Mutating a minibinder against 2-C-methyl-D-erythritol 2,4-cyclodiphosphate synthase

Our target was 2-C-methyl-D-erythritol 2,4-cyclodiphosphate synthase from Thermotogaceae: MNLRVGIGTDRHALKKPGKMVLGGVVVSEEVGLKGHSDADVVCHALIDALLGAAALGDIGEYFDQSERWRNASSLVMLKRMRDLLVEKGWTIVNVDVTVTCGAVKLSPFRERMVETLANSLGIDKDSVNVKFKTANNLGFEASEGASAIAVCLISRSSSG

We started from this 64-residue minibinder: DDDEDEEIKLVLSVSYENDDGIIYNFLFDKRVNGKLVADILVTLVFKDGKLVELTITDLPFDSN

Structure prediction before any mutation:
Amino acid sequence: MNLRVGIGTDRHALKKPGKMVLGGVVVSEEVGLKGHSDADVVCHALIDALLGAAALGDIGEYFDQSERWRNASSLVMLKRMRDLLVEKGWTIVNVDVTVTCGAVKLSPFRERMVETLANSLGIDKDSVNVKFKTANNLGFEASEGASAIAVCLISRSSSG
Amino acid sequence: DDDEDEEIKLVLSVSYENDDGIIYNFLFDKRVNGKLVADILVTLVFKDGKLVELTITDLPFDSN
């Protein structure tokens, strides 16, 4: 068995007015995040973590340079990443995400986010965790944006 | 060819909204004899209630 760990991060500035999508769930209709497509920092951090675990580079190498990903939602990008890992023989074991955002109360959305991410990743919801921080009125995440940090574990058989 | 069992199945439907309009994504898995060989992404963009873009993107696995 070959085990690999990956870490990923992302952050985006607030956009007012706007809609905020995190983990594939609309969490605010009043304030959103600046960025491409739906600006989902959770999905982006996860994609980055999965790429890192598989030693495949970073999210820009697969998505930002291709016109064919223009207008793709972050959940579609996440599902594509999962499919790529599976095609290369990897199994996603578990993921853990921390989201820091002072602008929106996120705890009511945790269960929906977990379900949405698990479906996109093709793994049990017991293998997906999402945690929230309010930034304690400190720094960028208190009033200017949101950030996410994701960690994943992947495995592959060493048969050969 | 005639011996191939090809299946195309819808696996993800999402929508989101930004300054450019309302975007719909439909993602299909394409399998040949049970093996995933490509994703197919269909994207619709509506601007001011009118369809302004429809794309179909074939996304094979070039896993070299």
């Amino acid at each position: 068995m070959n085990l690999r760990v990956g870490i990923g991060t992302d952050r985006h500035a607030l956009k007012k007015p706007g809609k905020m999508v995190l983990g594939g769930v609309v969490v605010s209709e009043e304030v959103g995040l600046k960025g491409h497509s739906d600006a989902d920092v959770v999905c982006h951090a996860l994609i980055d973590a999965l790429l890192g675990a598989a030693a495949l580079g970073d999210i820009g190498e697969y998505f930002d340079q291709s016109e064919r990903w223009r207008n793709a939602s972050s959940l579609v990008m996440l599902k594509r990443m999962r499919d790529l890992l599976v095609e290369k023989g990897w199994t996603i074991v578990n993921v853990d995400v921390t989201v820091t955002c002072g602008a929106v109360k996120l705890s009511p959305f945790r269960e929906r986010m977990v379900e949405t991410l698990a479906n996109s990743l093709g793994i049990d919801k017991d293998s997906v965790n999402v945690k929230f921080k309010t930034a304690n009125n400190l720094g960028f995440e208190a009033s200017e944006g949101a950030s996410a940090i994701a960690v994943c574990l992947i495995s592959r058989s060493s048969s050969g | 060819d005639d011996d191939e069992d090809e299946e195309i199945k819808l696996v993800l439907s999402v929508s989101y909204e930004n300054d450019d309009g309302i975007i719909y994504n439909f993602l299909f898995d394409k399998r040949v004899n049970g093996k995933l060989v490509a994703d197919i992404l269909v994207t619709l963009v509506f601007k001011d209630g009118k369809l302004v873009e429809l794309t179909i993107t074939d996304l094979p696995f070039d896993s070299n």

Every structure and every effect on binding described here came from a computational prediction, with no laboratory test behind it.

The first mutant applied Y16F and L59F, and its hold on the target was predicted to strengthen. Without its hydroxyl, binder residue 16 gave up a hydrogen bond to the backbone of target N71, but the ring now lay against N71 and A72 as well as S37, D38 and S73. Nearby, binder N18 and D20 gained hydrogen bonds to target N71, and D20 formed a salt bridge with target R70. Binder F59 kept the leucine's contacts with target R68, W69 and R80. Neither mutation could be credited alone, and both entered the template, the best design so far, on which each new mutant was built.

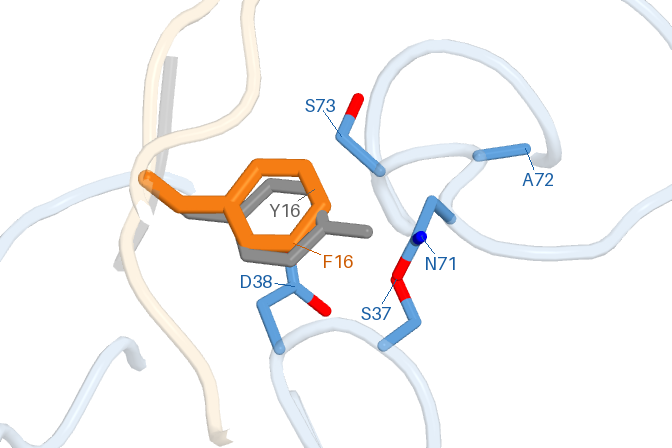
Y16F beside target S37, D38, N71, A72 and S73, with the old side chain gray, the new one orange and target residues blue. Each close-up shows one of several predicted models, with close polar atoms joined by dashes; the text counts only contacts that most of the models share.

Introducing I23Y left the predicted affinity about the same. Tyrosine rested against target N71 as isoleucine had. Binder E53 gained a hydrogen bond to that asparagine, while binder N18 and D20 lost their newly acquired contacts. The template kept I23.

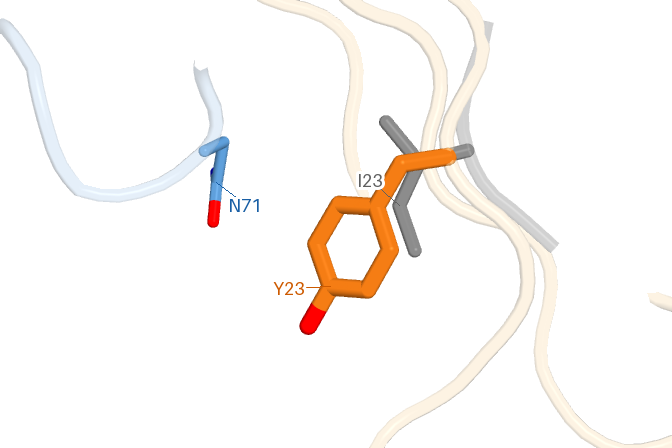
I23Y next to target N71.

Next we modeled D20L, I23E and P60I, which appeared to impair binding severely. The binder could no longer be placed reliably on the target. Leucine could not have supplied the aspartate's bonds to target R70 and N71, and replacing proline may have loosened the backbone that bonded to target R80, but the effects could not be separated.

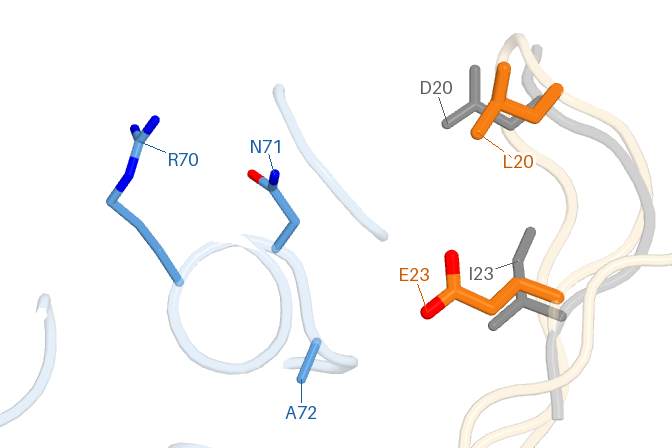
I23E and D20L with target R70, N71 and A72.

Given L36V and F59W, the binder was expected to bind less well, and the template stood. The shorter valine lost steady contact with target D83. Tryptophan lay against target W69 and R80 but no longer against R68. Either loss could have mattered.

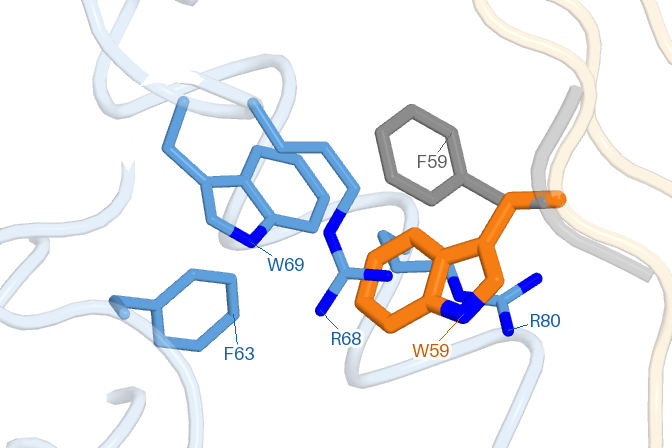
F59W among target F63, R68, W69 and R80.

Our model suggested that L12F made little difference to recognition of the target. The ring kept the leucine's contacts with target L75 and V76 and also reached K79 and S120, while binder V14 lost its contact with target S73. There seemed to be room for more bulk but no net reward, so L12 stayed.

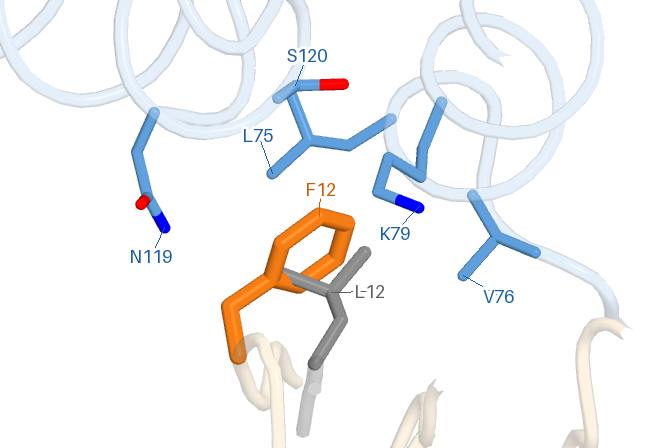
L12F with target L75, V76, K79, N119 and S120.

When D19L, F59V and F61Q were applied, predicted binding weakened sharply, and no dependable complex emerged. In the template, binder D19 paired with target K15, and binder F61 covered target R80, D83, L84 and E87. Even charged side chains have carbon stems that a ring can rest on, so removing both phenylalanines along with a salt bridge plausibly took away too much.

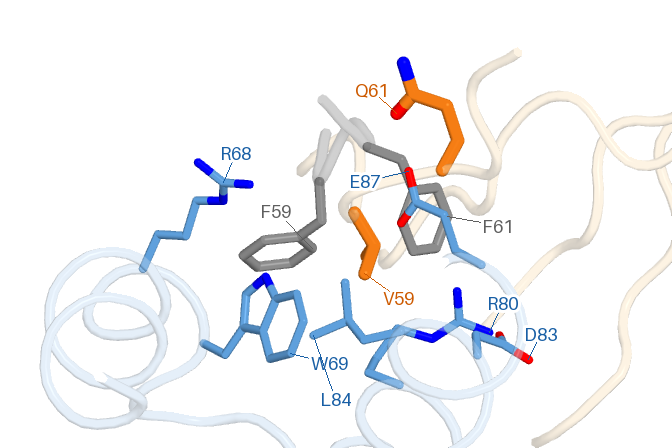
F61Q and F59V with target R68, W69, R80, D83, L84 and E87.

Introducing F59Y left the computed affinity essentially unchanged. Tyrosine made a hydrogen bond to the backbone of target R68 and lay against W69 and R80, but neither it nor binder T57 packed against that first arginine any longer. It looked like an even trade, and F59 remained.

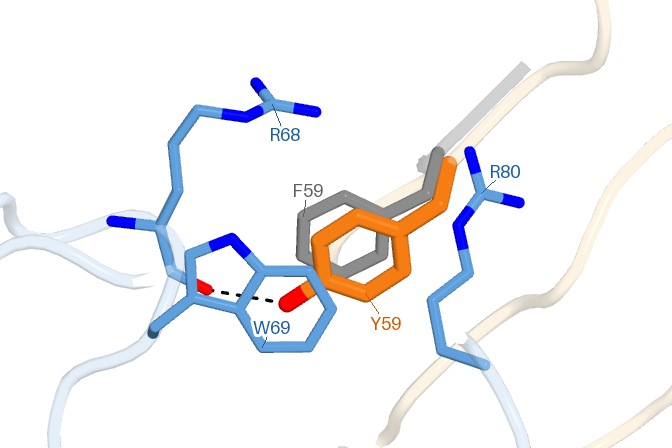
F59Y beside target R68, W69 and R80.

The next case modeled was L27F, D29P and T57I, and it appeared to damage binding badly, leaving the binder's position uncertain. Binder L27 had sat against target V76 and K79, and binder T57 against target R68. Proline removed the charge that paired with target K79 and, having no backbone amide hydrogen, may also have disrupted the binder's second strand.

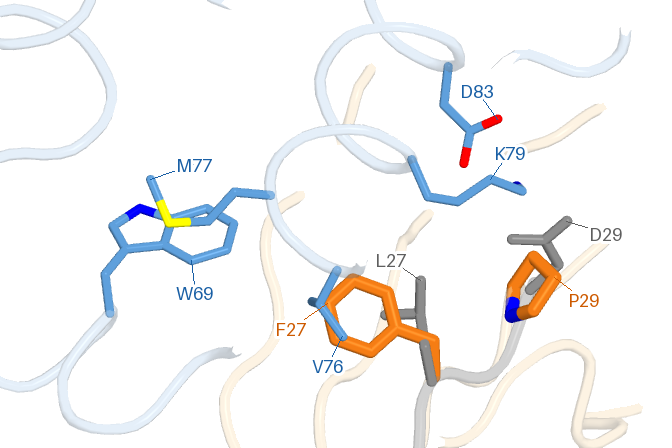
L27F and D29P, laid onto the template's pose, with target W69, V76, M77, K79 and D83.

With L36G alone, the binder was expected to bind far worse. Its contact with target D83 vanished, as did the salt bridge from binder D29 to target K79. Glycine offers no side chain and tends to destabilize strands, so leucine probably both touched the target and steadied its neighbors. That fitted the earlier setback involving valine here.

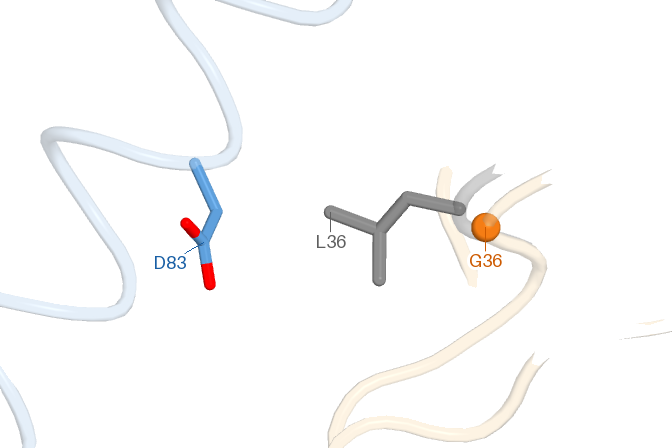
L36G opposite target D83.

Our model suggested that D39N enhanced recognition of the target. The binder's aspartate had formed a salt bridge with target R80, but it also sat near the negative charge of target D83. Neutral asparagine hydrogen-bonded to both. Relieving the repulsion was apparently worth more than the salt bridge, and N39 joined the template.

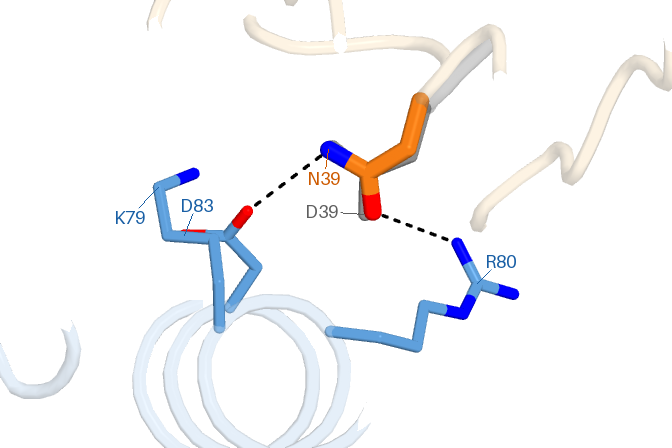
D39N with target K79, R80 and D83.

When L12V and N25T were applied, binding was predicted to weaken greatly, with no trustworthy placement of the binder. Binder N25 had hydrogen-bonded to the backbone of target N71 and S73 and to the S73 side chain, while binder L12 touched target L75 and V76. The shorter replacements may have fallen short of those partners.

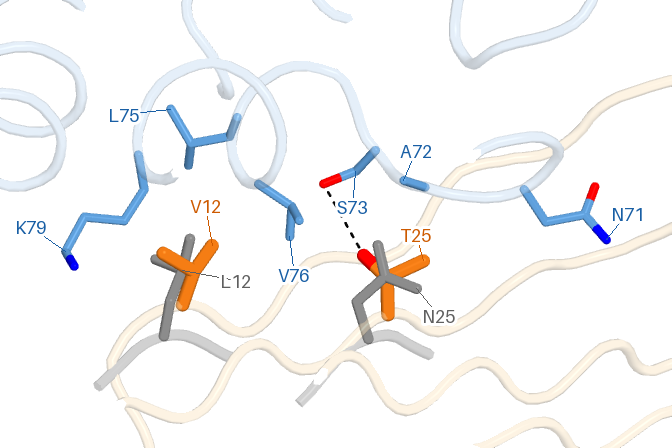
N25T and L12V with target N71, A72, S73, L75, V76 and K79.

Introducing V14S and F16A cut the predicted affinity drastically, and the model found no convincing complex. Binder V14 had touched target S73, and the binder's F16 ring had spanned the target loops carrying S37 and N71. Serine and alanine would presumably have left much of that surface uncovered.

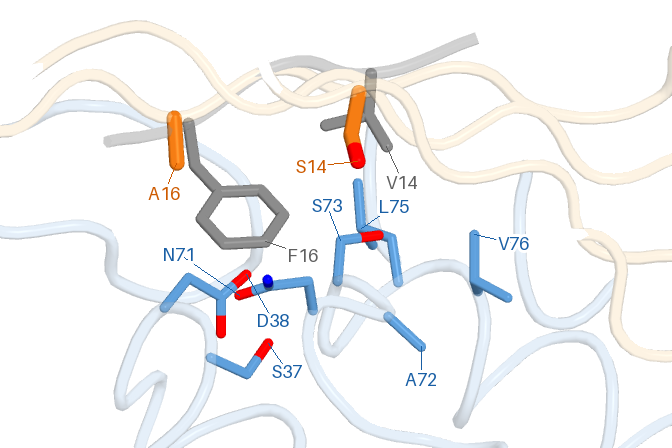
F16A and V14S, laid onto the template's pose, with target S37, D38, N71, A72, S73, L75 and V76.

We then modeled L27Q with E53D, which appeared to impair binding heavily and left the docking unresolved. Binder E53 had no stable target contact in this template, so suspicion fell on placing a polar amide where leucine had met target V76 and K79. The pairing could not prove that.

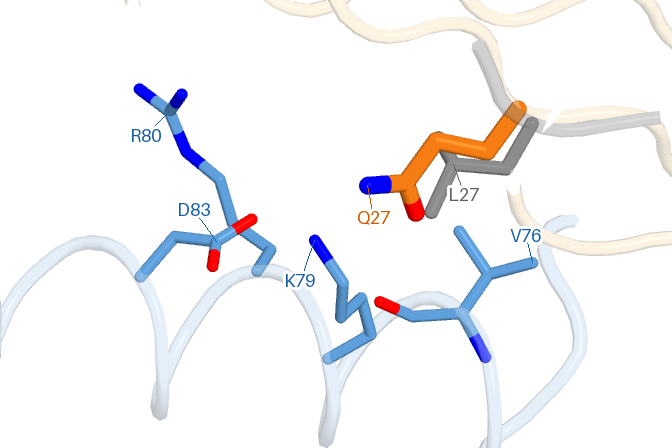
L27Q, laid onto the template's pose, with target V76, K79, R80 and D83.

Given D20Y, N25Q and F59Q, the binder was predicted to bind much worse. Tyrosine only grazed target R70 and N71, where aspartate had bonded to both. Binder Q25 kept the backbone hydrogen bonds but lost the target's S73 side chain and V76, while Q59 largely preserved the ring's contacts. Binder E17 also let go of target K19, and binder N18 of target S37, suggesting a disturbance along that whole stretch.

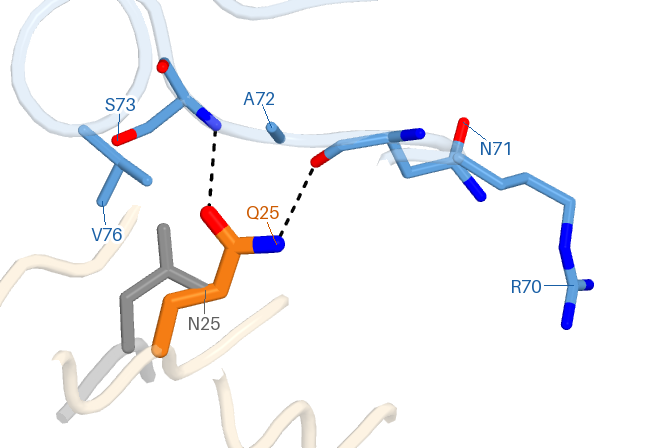
N25Q with target R70, N71, A72, S73 and V76.

Our model suggested that D20T with D58S hindered recognition. Threonine kept a hydrogen bond to target N71 but had no charge to offer R70, and binder residue 58 lost its backbone hydrogen bond to target R68. Once again, the links to target K19 and S37 disappeared. The template stayed as it was.

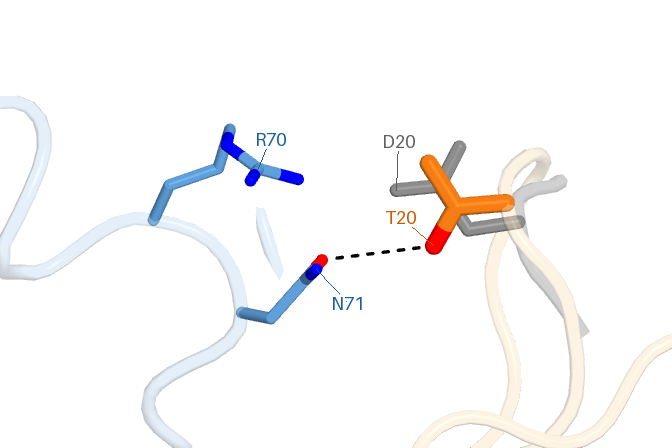
D20T beside target R70 and N71.

When L41G and E53D were applied, the modeled interaction weakened steeply, and no reliable arrangement remained. Binder L41 had rested on target A72 and V76. Glycine probably left a gap over that nonpolar patch and loosened the third strand, although E53D may have contributed.

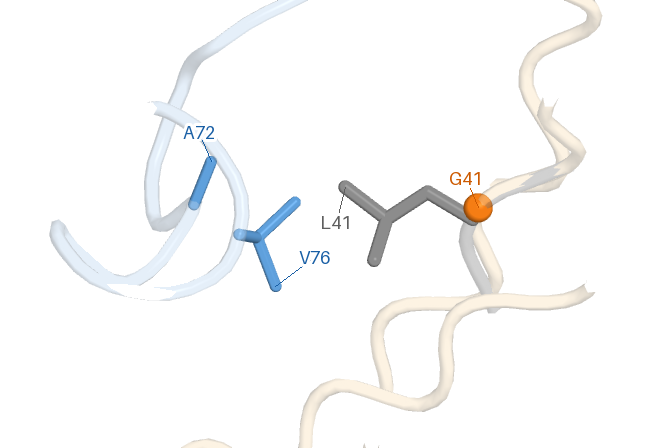
L41G with target A72 and V76.

Introducing N39D, L41F and E53H greatly decreased the predicted affinity. Aspartate brought back the like charge beside target D83. Binder F41 added contact with target W69, but binder D58 and P60 lost their backbone hydrogen bonds to target R68 and R80, perhaps because the larger ring displaced the fourth strand. Binder H53 found no lasting partner on the target.

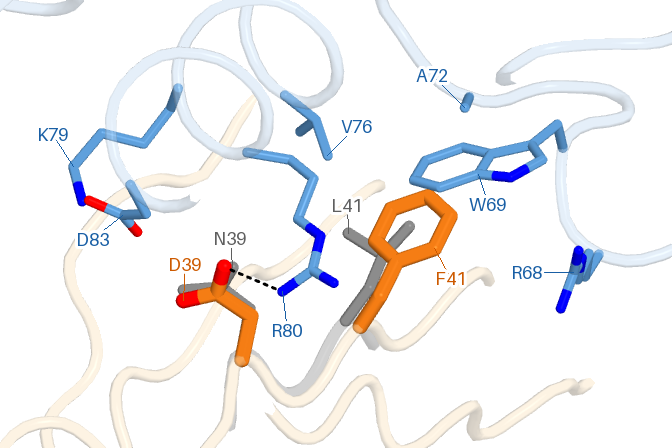
L41F and N39D with target R68, W69, A72, V76, K79, R80 and D83.

What we modeled next was K9E, T57D and D62K, which appeared to enhance binding, and all three entered the template. The contacts did not explain the gain: binder residue 9 still made no steady contact, 57 still lay against target R68, and 62 still just brushed target E87. The new charges at 57 and 62 complemented those neighbors, so longer-range attraction was one possibility.

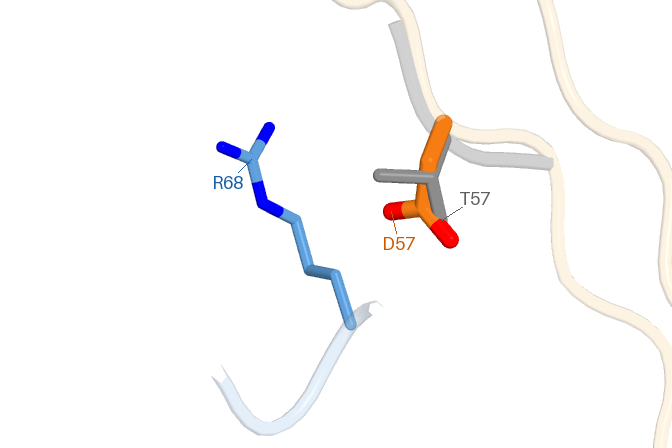
T57D beside target R68.

That mutant was the best overall, carrying K9E, Y16F, D39N, T57D, L59F and D62K, and it was predicted to bind far better than the starting design: DDDEDEEIELVLSVSFENDDGIIYNFLFDKRVNGKLVANILVTLVFKDGKLVELTIDDFPFKSN

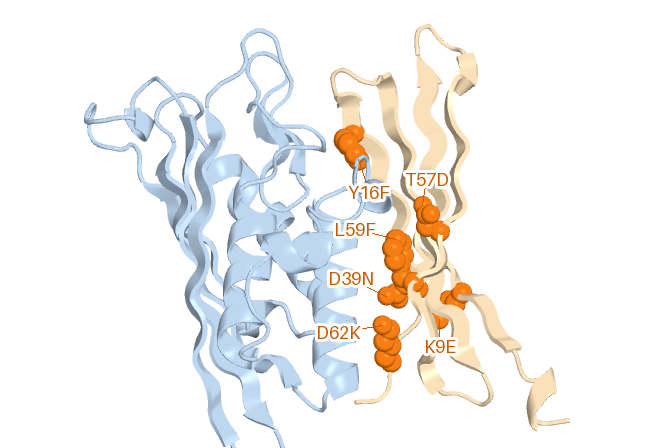
The final complex, with the target pale blue, the binder pale orange and side chains that differ from the start as orange spheres.

So what did this target want? The predictions favored binder leucines at 12, 27 and 41 around target V76, another at 36 against target D83, and aromatic rings at 16, 59 and 61. Around those, they favored binder N25 for hydrogen bonds to the target's N71 to S73 loop, and acids at 17, 19, 20 and 29 facing target K19, K15, R70 and K79, respectively. Many of these preferences rested on contacts or combined mutations. The cleanest evidence was for keeping leucine at 36 and placing a neutral amide at 39, between target R80 and D83.

The predictions argued against glycine in the contacting strands, against shrinking the nonpolar side chains or making them polar, and against an acid at binder position 39. Larger side chains at 12, 23 and 59 brought no predicted benefit over leucine, isoleucine and phenylalanine.